# Side-chain choices for a minibinder against human Thy-1

A loop tyrosine was the landmark of this site on human Thy-1 membrane glycoprotein, with the C-terminal end of a 64-residue minibinder gathered around it. The binder's helix and its third and fourth strands covered the rest of the site. No experimental measurements were used, so the structures and binding effects are all computational predictions.

Target sequence: QKVTSLTACLVDQSLRLDCRHENTSSSPIQYEFSLTRETKKHVLFGTVGVPEHTYRSRTNFTSKYNMKVLYLSAFTSKDEGTYTCALHHSGHSPPISSQNVTVLRDKLVKC

Starting binder sequence: QEVLETRREGNAEFQLVRLPDGERLIRLRFRWSSGSVDTFYVAPSRARRVARTLREEDEERRRQ

Predicted structure:
């Protein structure tokens, strides 16, 4: 029930976020990818909040045992900021575990 | 929010919903073999791909 890492890399023109986590099957766990820019949180994808309009057509999601992968297509400098992968009990509590990665286009490595 | 259509395919239920702002999304409810249910709000064009990746993960977990 713990996010162990969140990493970011660029593939084609998409940001790829790899959210690695402990693999548990016993408790309902909700998760959420979000972007914080200028102190404002933008929901991107997950089981907690409804994704913001601008990200709904730009996100692609893949789920694996211990990793959730989110692609954000057409990445530009307007999408720079701090990305968070968070796990929640019940969806509206403070997260029980989260990891952040700050993404700047100039520092983003190729996947 | 208002449910406009509902479709079921295996472990996945796809509901076309209209949000208060008038935009339409798919509310995807996926039932894992464990019995847990996850709910996603996704663009209509993405909903089947999300369901597929969840089904693939569910199958792999069952083989483990």
């Amino acid at each position: 029930q713990k996010v162990t890492s969140l990493t970011a890399c660029l593939v084609d023109q998409s940001l790829r976020l790899d959210c690695r986590h402990e693999n548990t099957s016993s408790s309902p766990i909700q998760y959420e990818f979000s972007l914080t820019r200028e102190t404002k949180k933008h929901v991107l994808f997950g089981t907690v909040g409804v994704p913001e309009h601008t990200y709904r057509s730009r996100t692609n999601f893949t789920s694996k045992y211990n990793m959730k992968v989110l692609y954000l297509s057409a990445f530009t400098s307007k999408d720079e900021g701090t990305y968070t992968c968070a796990l929640h009990h019940s969806g509206h509590s403070p997260p029980i575990s989260s990891q952040n990665v700050t993404v700047l286009r100039d520092k983003l490595v190729k996947c | 929010q208002e449910v406009l259509e509902t479709r079921r395919e295996g472990n996945a239920e796809f509901q076309l919903v209209r949000l208060p702002d008038g935009e339409r999304l798919i509310r995807l409810r996926f039932r894992w073999s464990s019995g847990s249910v996850d709910t996603f709000y996704v663009a209509p064009s993405r909903a089947r791909r999300v369901a597929r990746t969840l089904r693939e993960e569910d199958e792999e977990r069952r083989r483990q």

## The start of the helix and the loop before it

The first design carried p.Arg46Lys, early in the binder's helix. The arginine had hydrogen-bonded to target Asn60 and to the backbone of Ser57 and Thr59. Against Thy-1, this variant was predicted to be a better binder than the starting design.

Lys46 kept the bonds to Ser57 and Asn60, gave up the one to Thr59, and rested against Ser57 and Thr59. Its compact charged tip may have fitted this polar patch more easily than a broad guanidinium group. The change was carried forward.

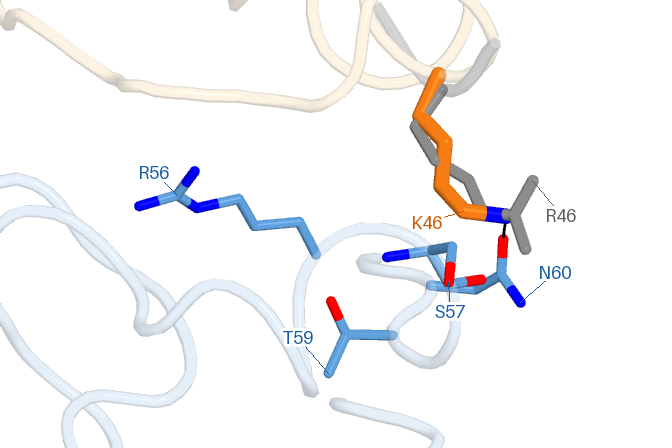
Close-up of p.Arg46Lys, with the old side chain in gray, the new one in orange, and target Arg56, Ser57, Thr59 and Asn60 in blue. In every panel, a dashed line is a polar contact in that particular model; the description keeps to bonds found in a majority of the models.

In the preceding binder loop, p.Ala43Glu replaced an alanine that only grazed target Arg56. My read of the prediction was that affinity probably did not really differ from the best design so far, and Ala43 stayed.

Glu43 lay against Arg56 and formed a salt bridge with it, while binder Ser36 gained a hydrogen bond to the backbone of target Ser26. Binder Glu23 already paired with Arg56, so another carboxylate may have barely repaid the cost of shedding its water.

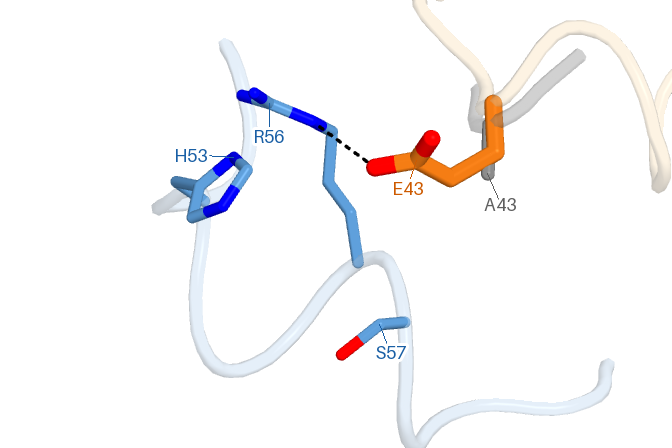
The p.Ala43Glu change beside target His53, Arg56 and Ser57.

Back on the helix, p.Arg49His replaced an arginine hydrogen-bonded to target Asn60. In modelled binding, this variant was about the same as the best design so far, and it was not kept.

His49 bonded to the backbone of target Phe61 instead. Other contacts shifted too, including a new salt bridge from binder Asp21 to target Arg56. I took this as a roughly even exchange of polar interactions.

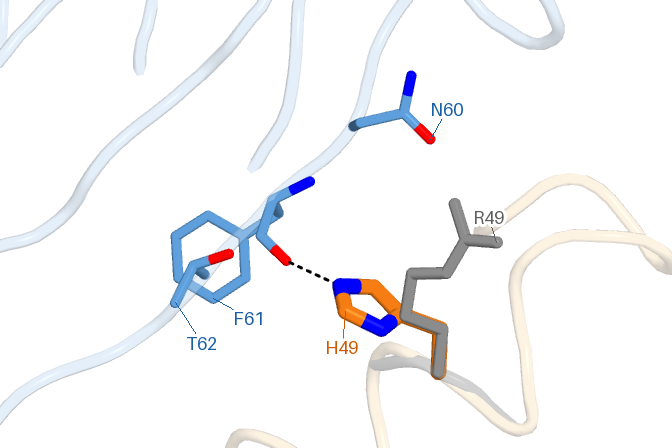
The p.Arg49His change with target Asn60, Phe61 and Thr62.

## The strands and both ends of the helix

On the binder's third strand, p.Leu25Arg replaced a leucine that leaned on target Arg56. If tested, this design would be expected to finish far behind the best design so far.

No reliable bound arrangement emerged, so Arg25 had no contacts to interpret. A likely problem was placing a positive charge beside the target's own arginine. Leucine stayed.

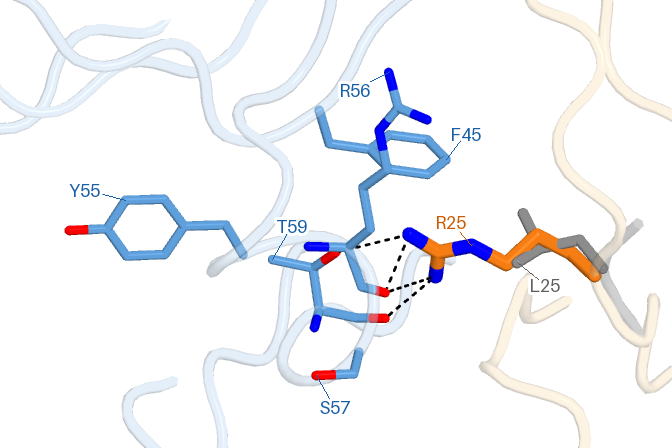
The p.Leu25Arg change, with the old binder overlaid on the new pose, near target Phe45, Tyr55, Arg56, Ser57 and Thr59.

Late in the helix, p.Glu60Met replaced a glutamate that lay against target Tyr65 and hydrogen-bonded to its backbone. Relative to the best design so far, the computed binding outcome was a loss, so Glu60 remained.

Met60 found no lasting contact with the target, and binder Glu57 stopped resting on target Ser63. Losing touch with Tyr65 probably cost more than a new bond between binder Ser36 and target Ser27 returned.

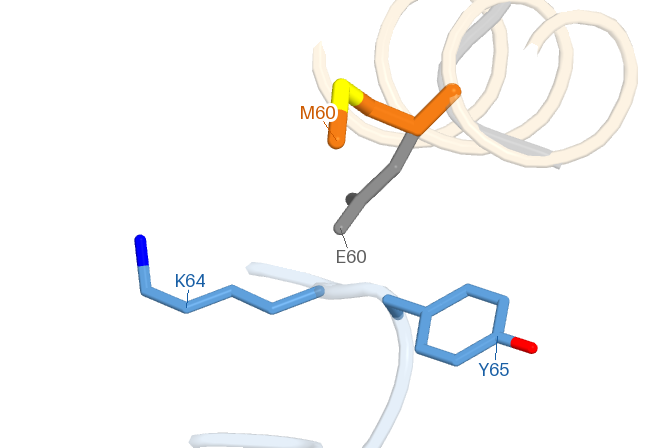
The p.Glu60Met change with target Lys64 and Tyr65.

On the fourth strand, p.Val42Phe replaced a valine seated against target Phe45. This variant was predicted to be a far worse Thy-1 binder than the best design so far and was dropped.

The binder could not be placed with confidence. Binder Phe40 and Val50 had also surrounded Phe45, so I suspect that the space suited a small branched side chain and left no room for another ring.

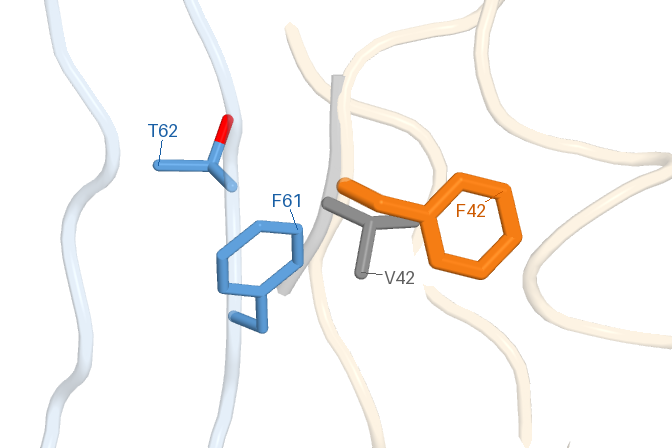
The p.Val42Phe change, with the old binder superimposed on the new pose, near target Phe61 and Thr62.

The third-strand change p.Trp32Glu replaced a tryptophan resting on target Pro28. I read the prediction as probably a large loss of affinity relative to the best design so far, and Trp32 stayed.

The resulting complex was too uncertain to describe. Aromatic faces pair well with proline rings, and glutamate offers no comparable surface. The tryptophan may also have supported the binder's own sheet.

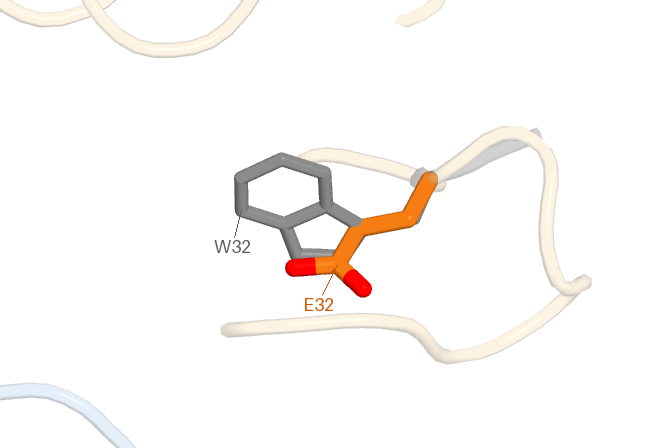
The p.Trp32Glu change, with the old binder overlaid on the new pose.

Early in the helix, p.Lys46Gln replaced the lysine that touched target Ser57 and Thr59 and bonded to Asn60 and the Ser57 backbone. This variant was modelled as a much weaker binder than the best design so far, so Lys46 was retained.

Gln46 only brushed Thr59 and Asn60, and contacts gained elsewhere did not compensate. Both arginine and lysine had reached the target backbone, which suggests that this position needed length and a positive charge to engage carbonyl oxygens.

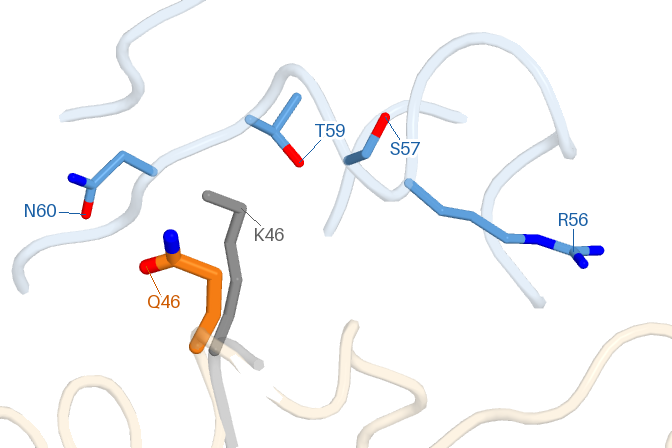
The p.Lys46Gln change with target Arg56, Ser57, Thr59 and Asn60.

With p.Leu25Tyr, an aromatic ring replaced the third-strand leucine lying on target Arg56. In a test, it would be expected to come out about level with the best design so far. It was not carried forward.

Tyr25 still lay on Arg56, and binder Ser36 and Asp38 gained hydrogen bonds to target Ser27 and Gln30, respectively. Since a bulky tyrosine was tolerated, charge seemed a better explanation than size for the Arg25 result.

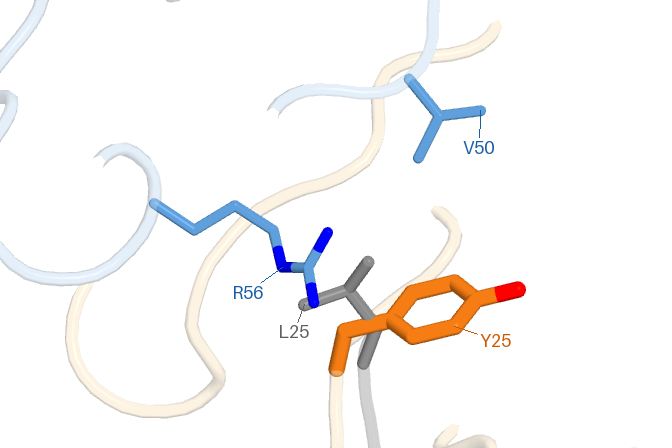
The p.Leu25Tyr change beside target Val50 and Arg56.

## The tail and the helix leading into it

At the binder's C-terminus, p.Gln64Met replaced a glutamine resting against target Tyr65. Compared with the best design so far, the predicted binding outcome was a gain, and subsequent designs carried p.Arg46Lys + p.Gln64Met.

Met64 touched the same tyrosine, so the contacts alone did not explain the difference. Plausibly, its flexible, sulfur-containing side chain suited the aromatic ring better than a polar amide did.

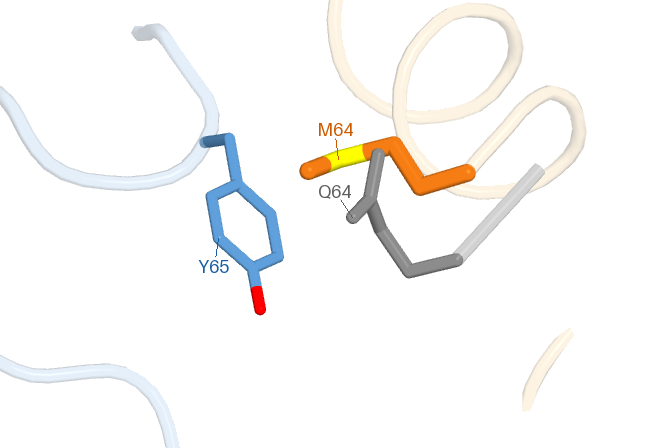
The p.Gln64Met change next to target Tyr65.

Nearby on the helix, p.Arg61Thr replaced an arginine that hydrogen-bonded to target Asn23 and lay along Tyr65. For this target, the variant was computed to be a far worse binder than the best design so far and was set aside.

It gave no trustworthy binding geometry. Threonine was probably too short to span those partners, and its branched side chain is also less comfortable in a helix.

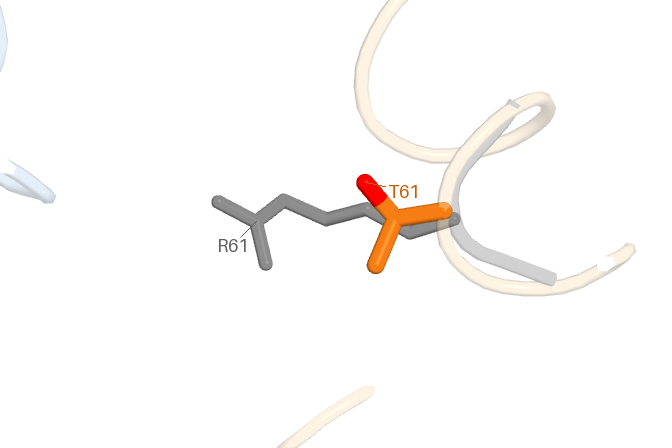
The p.Arg61Thr change, with the old binder superimposed on the new pose.

In mid-helix, p.Thr53Ala trimmed a threonine that nestled against target Phe61 and Thr62 and bonded to the Ser63 backbone. My read was that predicted affinity probably fell far below that of the best design so far. Thr53 stayed.

The binder's placement became uncertain. Alanine generally favors helices, but it lacks threonine's hydroxyl and some of its bulk, either of which may have helped hold the helix against this target strand.

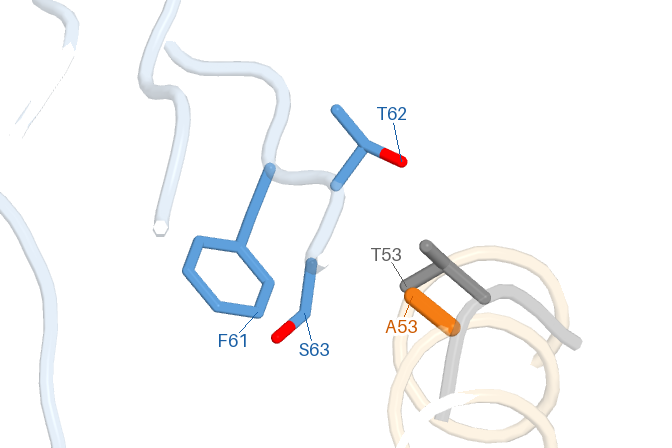
The p.Thr53Ala change with target Phe61, Thr62 and Ser63.

The change p.Arg61Phe put a ring in place of the helix arginine that linked target Asn23 and Tyr65. This variant was predicted to bind much more weakly than the best design so far, leaving Arg61 in place.

No dependable complex was obtained. Phenylalanine could in principle stack on tyrosine, but it cannot supply the side-chain hydrogen bond to Asn23. Together with the threonine result, this suggested a need for arginine's combination of reach and a charged, hydrogen-donating tip.

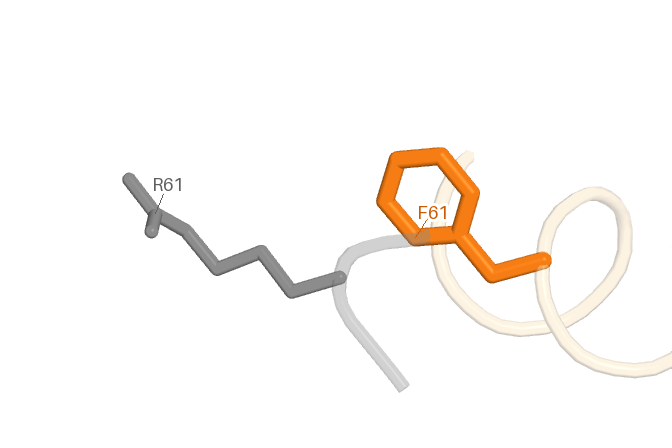
The p.Arg61Phe change, with the old binder overlaid on the new pose.

## The fourth strand and the target's tyrosine loop

On the fourth strand, p.Asp38Gln replaced an aspartate that sat against target Thr47. If tested, this design would be expected to come out ahead of the best design so far, and the change was kept.

Gln38 held on to Thr47 and added a hydrogen bond to the backbone of target Ile29. Glutamine is longer and, unlike charged aspartate, can donate hydrogen bonds, which may explain the benefit. Binder Glu57 also gained a salt bridge to target Lys68, and the contact between binder Trp32 and target Pro28 reappeared.

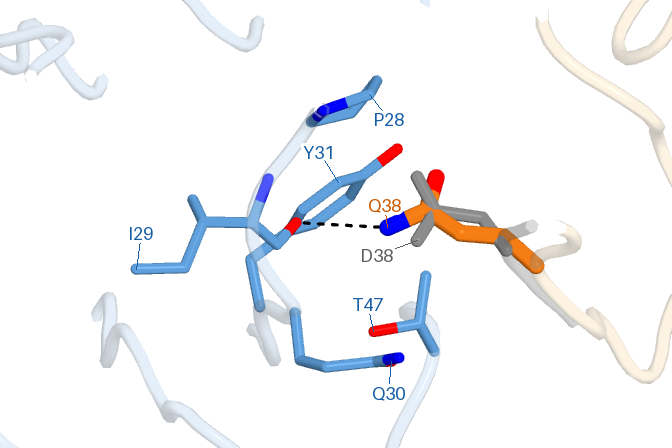
The p.Asp38Gln change among target Pro28, Ile29, Gln30, Tyr31 and Thr47.

On the helix, p.Glu60Tyr replaced the glutamate that touched target Tyr65 and bonded to its backbone. Set against the best design so far, the computed binding outcome was a wash, and Glu60 stayed.

Tyr60 lost the hydrogen bond but still leaned on Tyr65, while binder Glu57 stopped resting on target Ser63. Methionine had lost touch with Tyr65 altogether, so keeping contact seemed to matter more than that particular bond.

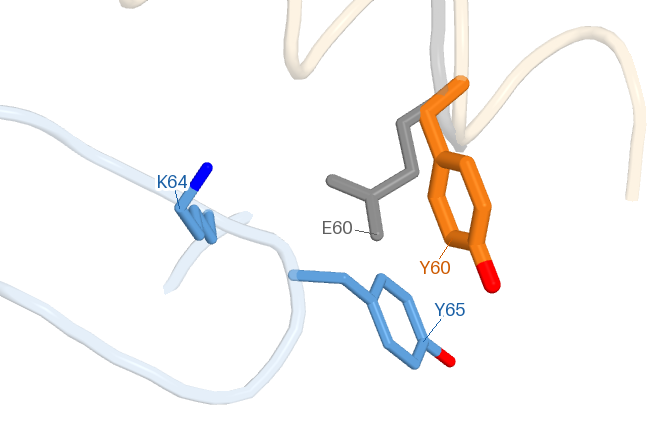
The p.Glu60Tyr change with target Lys64 and Tyr65.

## The whole interface

The best design overall was p.Asp38Gln + p.Arg46Lys + p.Gln64Met. It was predicted to bind far better than the start, with a confidently modelled interface.

Final binder sequence: QEVLETRREGNAEFQLVRLPDGERLIRLRFRWSSGSVQTFYVAPSKARRVARTLREEDEERRRM

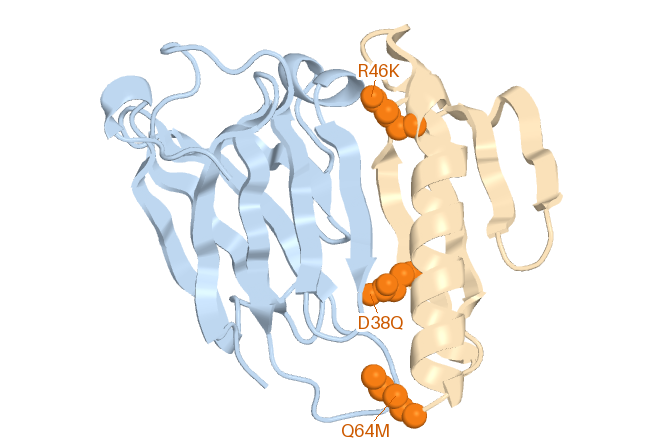
The whole final complex, with the target in pale blue, the binder in pale orange and the side chains that differ from the start as orange spheres.

Along the binder's helix, the predictions favored a long, positive side chain at 46, preferably lysine, threonine at 53 against the target strand, and arginine at 61 between target Asn23 and Tyr65. That tyrosine was also well served by glutamate or tyrosine at binder position 60 and methionine at 64. On the binder's strands, they favored uncharged leucine or tyrosine at 25, tryptophan at 32, glutamine at 38 and a compact valine at 42. Binder Glu23, Phe40 and Glu57 were closely engaged too, but were never varied.

The predictions argued against a positive charge at binder position 25, an acid at 32, a large ring at 42, glutamine at 46, alanine at 53, methionine at 60, and threonine or phenylalanine at 61. Adding a salt bridge at 43 or switching hydrogen-bond partners at 49 brought no clear predicted benefit.